Researcher: The target is a DUF771 domain-containing protein from Bacillales. The site of interest spans stretches of helix and neighbouring loops, and the binder is a nanobody.

Target sequence: MQHLNVNLTIPIPEDSVLISKVELKELKKQELAGVYWNMKDLEQRIRRKSEWIKENILYPTQFRKVLDSENGGFVFYPKSKGQSWSFQASRMADFLDMHFNKIF

Starting nanobody: EVQLVESGGGLVQPGGSLTLSCAASGFTSDLRPDAWYRQAPGKKRELVAFILSDGFTNYMDSVKGRFTISRDNAKNSVYLQMNSLRAEDTAVYYCAALDRATMELSWGQGTLVTVSS

Predicted structure:
Amino acid sequence: MQHLNVNLTIPIPEDSVLISKVELKELKKQELAGVYWNMKDLEQRIRRKSEWIKENILYPTQFRKVLDSENGGFVFYPKSKGQSWSFQASRMADFLDMHFNKIF
Amino acid sequence: EVQLVESGGGLVQPGGSLTLSCAASGFTSDLRPDAWYRQAPGKKRELVAFILSDGFTNYMDSVKGRFTISRDNAKNSVYLQMNSLRAEDTAVYYCAALDRATMELSWGQGTLVTVSS
């Protein structure tokens, strides 16, 4: 019985890198540092319209108590006309990951 | 498959303190519990406290100043220090963890906290 051992070198294109899925996720998380989302950004991230997001995530009392920046959270809830929603992107993404299945 | 084990529940007098703990096992060290919920008889399960990956914490209003969530990376555990306990804090307490490999949320079995004389 004979064996053939093969030693291969597989080149990675110059415009590409090889990283683990864990490393990729960490890099994507760092992209959100210092970023603030408006409602349109949040709609695009969740793939839901603002009415759904408000009724299921932002206005339920159990979430508002902890999300509202007036209660130490990371979401600015508009109080008057001319004010806009604002979300700390990194913390909002983390929160959605943590609670997404419970909201639905 | 992740297993979450809560402990530290029990009977305590009003004004007393308890420390709840939750440890994740059976998975890599990347999986950590990060939230506490509670459910009183006849009530819906409610979010009590959470801790985000950057260490940010927040709490429901009724427990702010009395409860503190913390994490111990070496033990893959999350804790809830409960001080100045009141009868209204009586509930089954659950920890929750996101399994980052499956993106599925897991729950512990719950630990009962009873605040009574």
């Amino acid at each position: 019985m004979q064996h053939l051992n093969v030693n291969l070198t597989i080149p990675i294109p110059e415009d590409s890198v090889l990283i683990s899925k864990v490393e990729l996720k960490e890099l994507k998380k760092q992209e959100l540092a210092g970023v603030y989302w408006n409602m349109k950004d949040l709609e695009q991230r969740i793939r839901r319209k603002s009415e759904w997001i408000k009724e299921n995530i932002l206005y339920p009392t159990q979430f508002r108590k902890v999300l509202d920046s007036e209660n130490g959270g990371f979401v600015f809830y508009p109080k008057s006309k001319g004010q806009s929603w604002s979300f700390q992107a990194s913390r909002m993404a983390d929160f959605l990951d943590m609670h997404f299945n419970k909201i639905f | 498959e992740v297993q979450l084990v809560e402990s530290g529940g029990g009977l305590v007098q009003p004004g007393g303190s308890l420390t709840l703990s939750c440890a994740a096992s059976g998975f890599t060290s990347d999986l950590r519990p990060d939230a506490w919920y509670r459910q009183a008889p006849g009530k819906k399960r409610e979010l009590v406290a959470f801790i985000l990956s950057d260490g940010f914490t927040n709490y429901m209003d009724s427990v702010k100043g009395r409860f503190t969530i913390s994490r111990d990376n070496a033990k893959n555990s999350v804790y809830l220090q409960m001080n100045s306990l009141r009868a209204e804090d009586t509930a089954v307490y659950y920890c929750a963890a996101l399994d980052r490999a499956t993106m599925e949320l897991s729950w512990g079995q719950g630990t009962l906290v009873t605040v009574s004389s």

Modeller: All structures and binding outcomes discussed here are computed, not measured. Residues are numbered sequentially along each chain, without an antibody numbering scheme.

Researcher: What does Asn58Leu/Leu98Arg do in the binder's CDR2 and CDR3 loops?

Modeller: It is expected to hurt. A polar amide becomes hydrophobic and a hydrophobic side chain becomes positive. Neither this candidate nor the starting design has a reliable placement on the target, so contacts cannot explain the result. The start remains the incumbent, our best design so far.

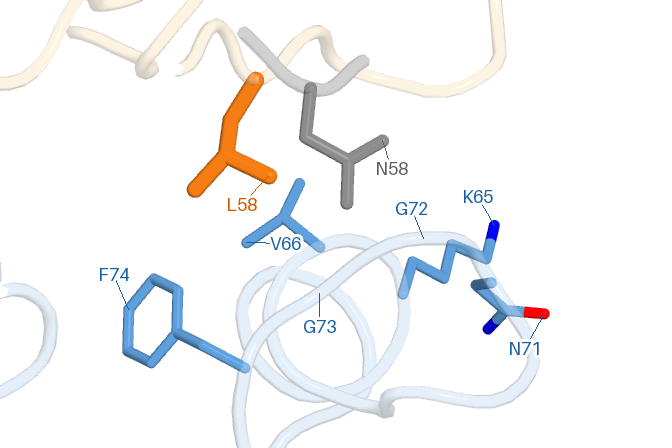
Asn58Leu is shown with target Lys65, Val66 and Asn71 to Phe74, with the old side chain gray, the new one orange and target residues blue. Each close-up shows one of several predicted models, with close polar atoms joined by dashes; the description keeps to bonds found in a majority of the models.

Researcher: What about Ala35Ser/Ala96Trp, in CDR1 and CDR3?

Modeller: That candidate is inferior by the score. It adds a hydroxyl and a bulky ring where there were only methyl groups, and its binding position remains uncertain.

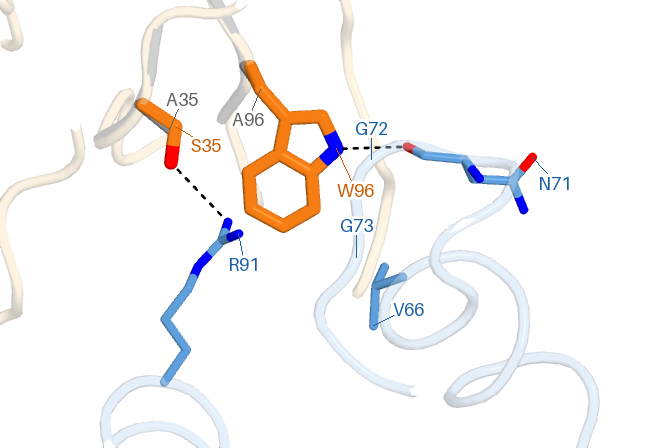
Ala35Ser/Ala96Trp appears with target Val66, Asn71 and Arg91, the old binder overlaid on the new pose.

Researcher: And Asn58Thr/Met103Lys?

Modeller: The modelled interface deteriorates. Threonine keeps the CDR2 position polar while lysine adds charge to CDR3, but I cannot separate their effects.

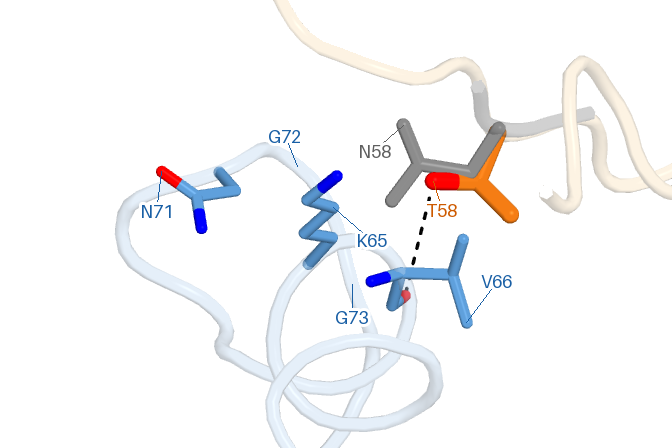
Asn58Thr is drawn with target Lys65, Val66 and Asn71 to Gly73.

Researcher: How does Asp54Glu/Arg100His fare?

Modeller: It is expected to hurt. The CDR2 acid lengthens and the CDR3 side chain loses most of its positive charge, with no trustworthy contacts to interpret.

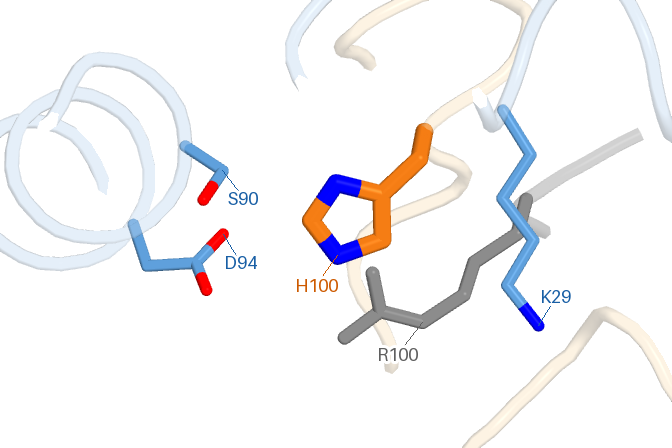
Arg100His appears with target Lys29, Ser90 and Asp94, the old binder overlaid on the new pose.

Researcher: What happens with Phe50Thr/Arg100Tyr?

Modeller: By the score, it is inferior to the incumbent. CDR2 loses an aromatic ring and CDR3 trades a charge for one, without settling the binder on a site.

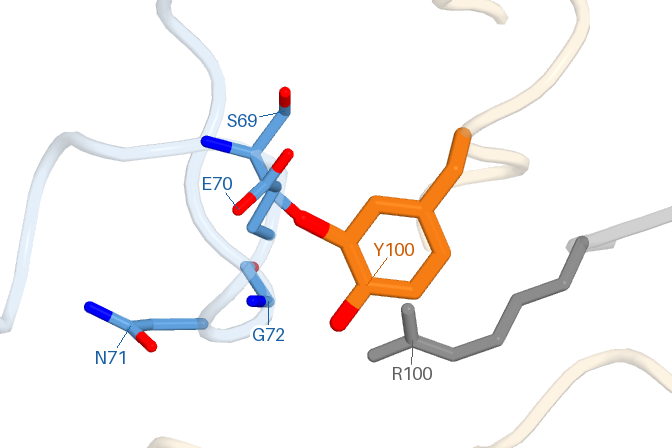
Arg100Tyr is shown with target Ser69 to Gly72, the old binder superimposed on the new pose.

Researcher: Asp30Leu/Asp54Tyr replaces an acid in each of CDR1 and CDR2. What follows?

Modeller: The modelled interface deteriorates. Both loops become more hydrophobic, but the extra nonpolar surface brings no well-defined binding position.

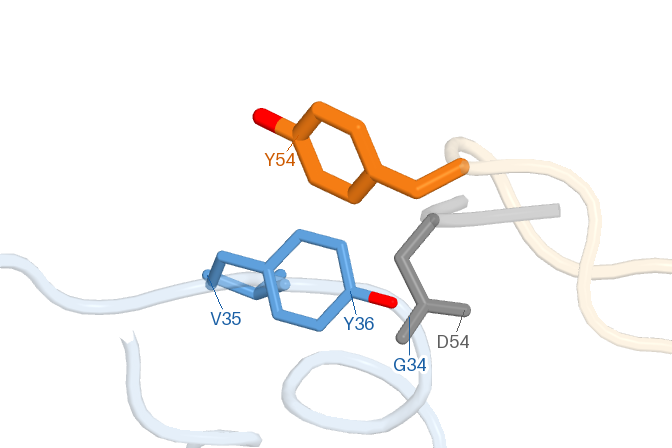
Asp54Tyr appears with target Gly34, Val35 and Tyr36, the old binder overlaid on the new pose.

Researcher: And Phe50Ile/Ala96Tyr?

Modeller: This pair is expected to hurt. A branched aliphatic group replaces the CDR2 ring and CDR3 gains bulk. The placement is too uncertain to show why that matters.

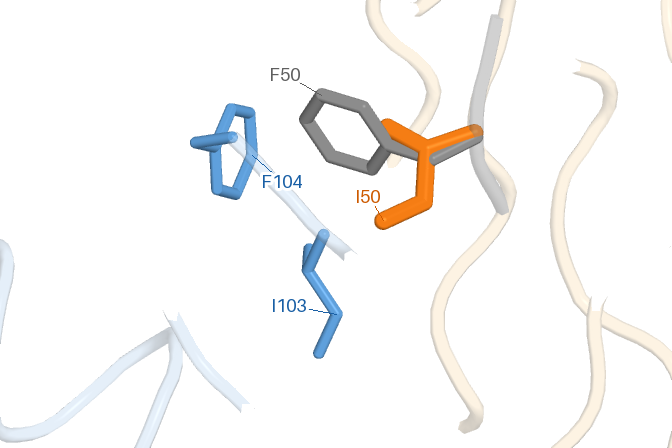
Phe50Ile is drawn with target Ile103 and Phe104, the old binder superimposed on the new pose.

Researcher: What about Asp54Thr/Phe56Met, both in CDR2?

Modeller: It is inferior by the score. The loop gives up a negative charge and an aromatic ring, and again there is no dependable geometry to examine.

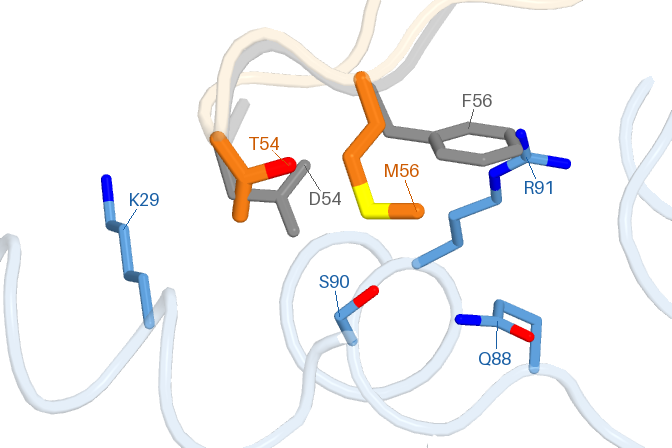
Asp54Thr/Phe56Met appears with target Lys29, Gln88, Ser90 and Arg91, the old binder overlaid on the new pose.

Researcher: How does Ala101Leu do?

Modeller: The modelled interface deteriorates. This replacement alone is responsible, though the unresolved pose leaves open why a larger hydrophobic group suits this CDR3 position less well.

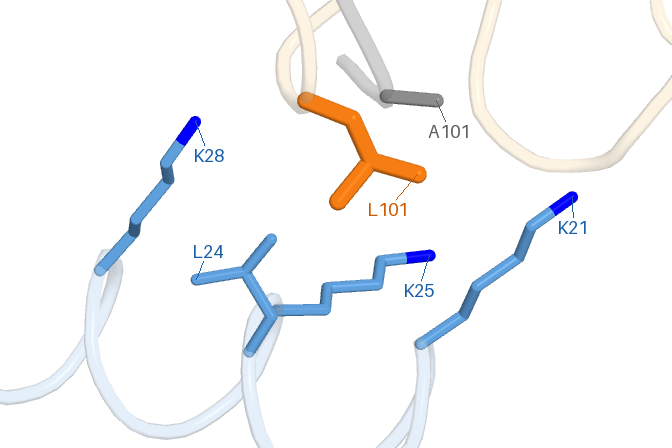
Ala101Leu is shown with target Lys21, Leu24, Lys25 and Lys28, the old binder superimposed on the new pose.

Researcher: And Ala35Leu/Leu52Pro?

Modeller: It is expected to hurt, so the start is still the incumbent. Leucine adds bulk in CDR1 and proline constrains the CDR2 backbone. Either might disturb the nanobody's shape, but no reliable contacts support an explanation.

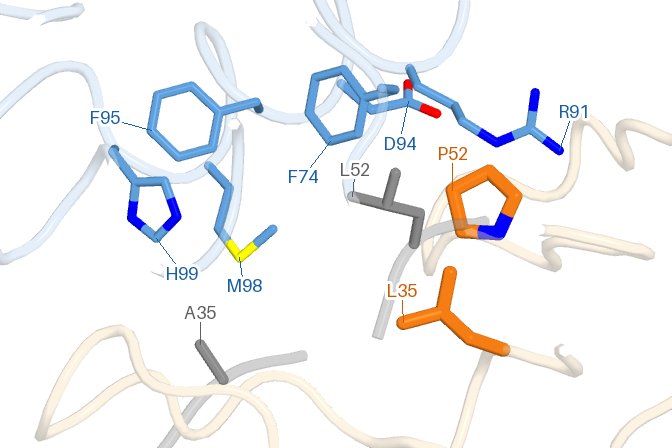
Ala35Leu/Leu52Pro is drawn with target Phe74, Arg91, Asp94 and Met98.

Researcher: What does Pro33Val do in CDR1?

Modeller: The modelled interface improves greatly, and this candidate becomes the incumbent. The binder now has a credible placement, with Val33 resting against target Asp94 and Met98 on a helix. Valine offers a compact hydrophobic surface suited to methionine. It also restores the backbone NH and removes proline's ring constraint, so the gain may come from loop shape as well as direct contact.

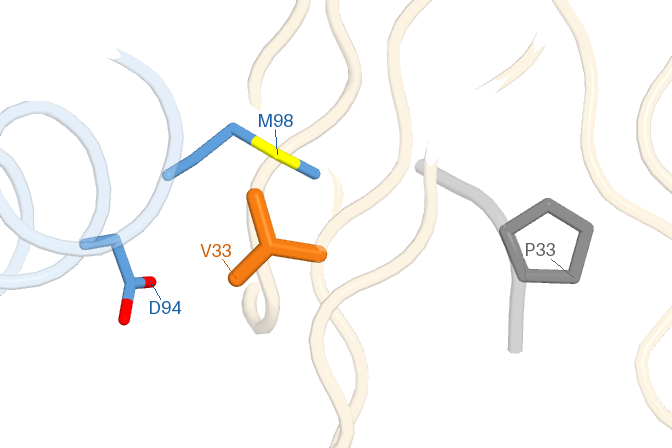
Pro33Val appears with target Asp94 and Met98, the old binder overlaid on the new pose.

Researcher: With Val33 carried forward, what about Phe56Met alone?

Modeller: It is about level by the score, so the incumbent keeps phenylalanine. Both side chains lie against target Gly73, Phe74 and Arg91. Methionine apparently covers that patch about as well, suggesting that a sizeable nonpolar group matters more here than aromaticity.

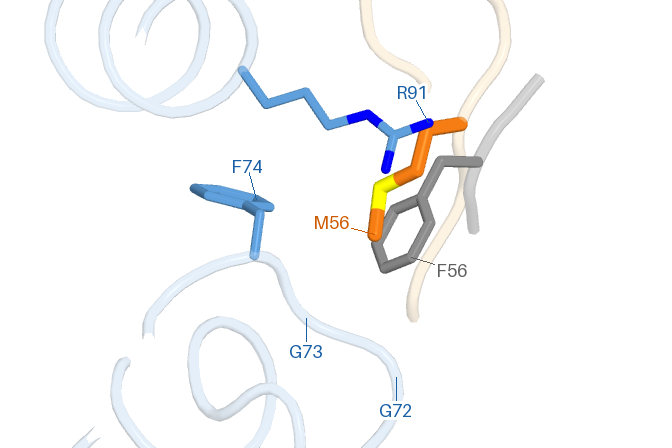
Phe56Met is shown with target Gly72, Gly73, Phe74 and Arg91.

Researcher: How does Leu31Trp/Asn58His fare?

Modeller: It is expected to help, and both replacements join the incumbent. In CDR1, Leu31 touches target Lys29, whereas tryptophan reaches Lys28 too. Its broad ring plausibly suits the long hydrocarbon stems of these lysines. In CDR2, Asn58 touches target Val66 and hydrogen-bonds to its backbone. Histidine gives up that bond and lies against both Lys65 and Val66.

The binder also shifts. Its Thr28 gains a hydrogen bond to target Lys25, its Asp30 gains a salt bridge to target Lys29, and its Phe50 moves from target Phe95 to Met98. Binder Tyr37 loses a hydrogen bond to target His99, and binder Leu105 leaves target Met98. The benefit cannot be assigned to either replacement alone.

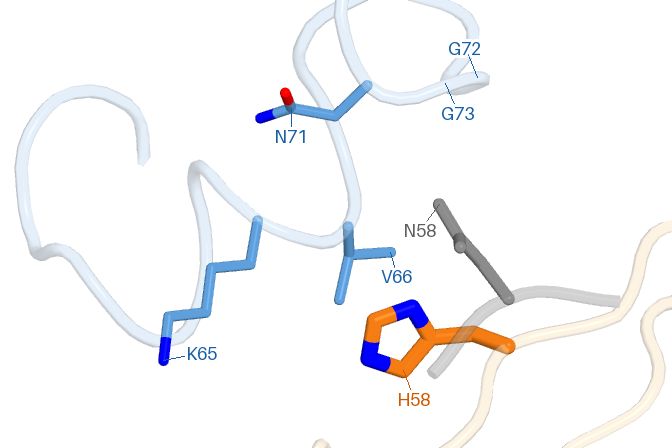
Asn58His is drawn with target Lys65, Val66 and Asn71 to Gly73.

Researcher: What happens with Trp31Met?

Modeller: The modelled interface deteriorates sharply, and tryptophan stays. Where Trp31 lies across target Lys28 and Lys29, methionine leaves the whole binder without a reliable placement. I infer that a narrow, flexible chain cannot stand in for the broad ring in this design.

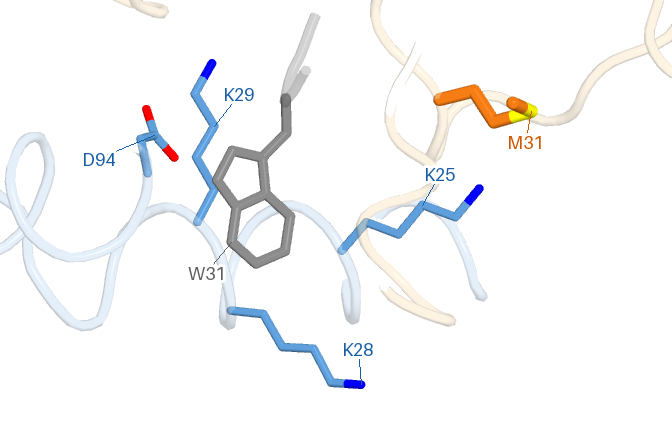
Trp31Met appears with target Lys25, Lys28, Lys29 and Asp94, the candidate overlaid on the incumbent's pose.

Researcher: And Thr28Val/Phe56Pro?

Modeller: It is far inferior by the score and is dropped. Valine lacks the hydroxyl that lets binder Thr28 hydrogen-bond to target Lys25. Proline restricts the CDR2 backbone and removes the ring covering target Gly72, Gly73, Phe74 and Arg91. The binding position becomes uncertain, and either replacement or both could be responsible.

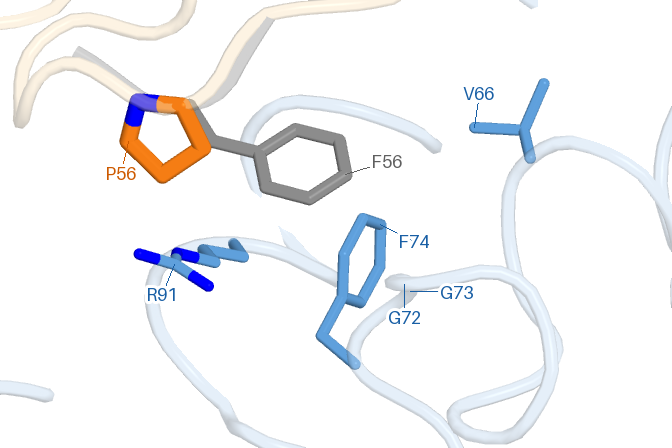
Phe56Pro is shown with target Val66, Gly72 to Phe74 and Arg91, the candidate superimposed on the incumbent's pose.

Researcher: What does Ser53Thr/Arg100Lys do?

Modeller: This candidate is superior by the score and becomes the incumbent. In CDR2, threonine preserves serine's hydrogen bonds to target Asp94, including the backbone one, and adds close contact with that residue, plausibly through its extra methyl group.

In CDR3, lysine retains arginine's salt bridges to target Asp94 and Asp97, though it now nestles only against Asp97. The close approach of binder Arg100 to the similarly charged target Arg45 disappears, while binder Leu52 loses contact with target Phe74. A snugger fit, less repulsion or both may explain the gain.

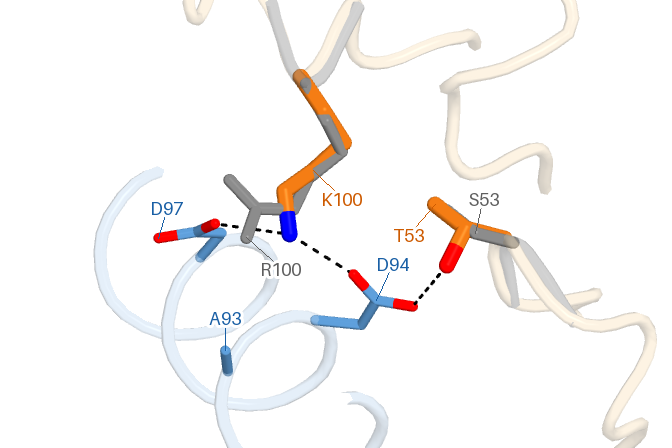
Ser53Thr/Arg100Lys is drawn with target Ala93, Asp94 and Asp97.

Researcher: What about Leu98Asn in CDR3?

Modeller: It is expected to hurt badly, so leucine stays. Binder Leu98 sits against target Asp97 and Ile103. Asparagine instead touches target Met98 and hydrogen-bonds to its backbone, and the binder moves. Its Arg32 gains a salt bridge to target Asp94, while its Asp34 and Tyr37 meet target Met98 and Lys102, respectively.

However, binder Asp30 loses its salt bridge to target Lys29, and binder Trp31 leaves target Lys28 and Lys29. The new contacts apparently do not compensate, which suggests that leucine helps hold the orientation in which CDR1 reaches those lysines.

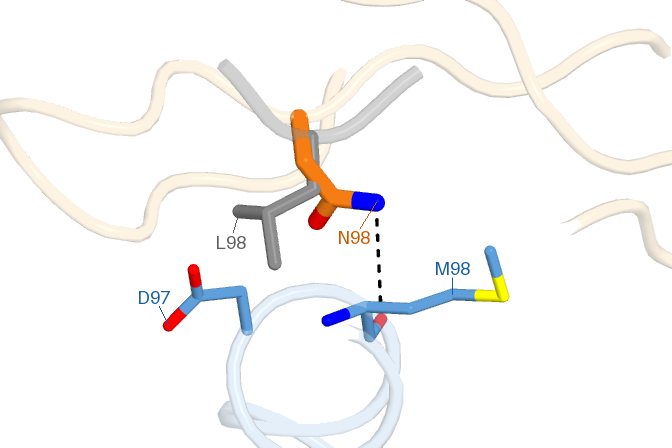
Leu98Asn appears with target Asp97 and Met98, the old binder overlaid on the new pose.

Researcher: Which design is best overall?

Modeller: The one carrying Leu31Trp/Pro33Val/Ser53Thr/Asn58His/Arg100Lys. It is far superior to the start by the score, and its interface is predicted with confidence.

Final nanobody: EVQLVESGGGLVQPGGSLTLSCAASGFTSDWRVDAWYRQAPGKKRELVAFILTDGFTHYMDSVKGRFTISRDNAKNSVYLQMNSLRAEDTAVYYCAALDKATMELSWGQGTLVTVSS

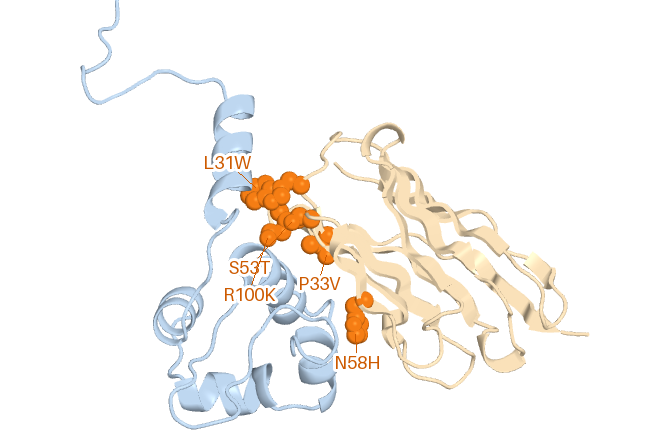
The whole complex shows the target in pale blue and the binder in pale orange, with side chains that differ from the start as orange spheres.

Researcher: What does this target want from a binder?

Modeller: The predictions favor a binder centred on the target helix bearing Arg91, Asp94, Asp97 and Met98. Compact, hydrophobic Val33 is the binder's best-supported single gain. Around it, binder Thr53 supplies hydrogen bonds, Lys100 supplies a positive charge for the two acids, and Asp54 supplies a negative charge for the arginine.

They also favor covering the neighbouring surfaces. Target Lys28 and Lys29 take a broad ring at binder position 31, with the binder's acidic Asp30 alongside. Target Ile103 takes the binder's hydrophobic Leu98 and Leu105, plus a hydrogen bond from framework Tyr37 to its backbone. Binder Phe50 spans target Val66, Met98 and Phe104, and binder His58 also touches that valine. The target loop from Gly72 to Phe74 takes a sizeable nonpolar group at binder position 56, either phenylalanine or methionine.

On the binder, the predictions argue against proline at 33, methionine at 31, polar asparagine at 98 and the combination Thr28Val/Phe56Pro. Replacements that lose before the binder has a credible placement say much less about what each position needs.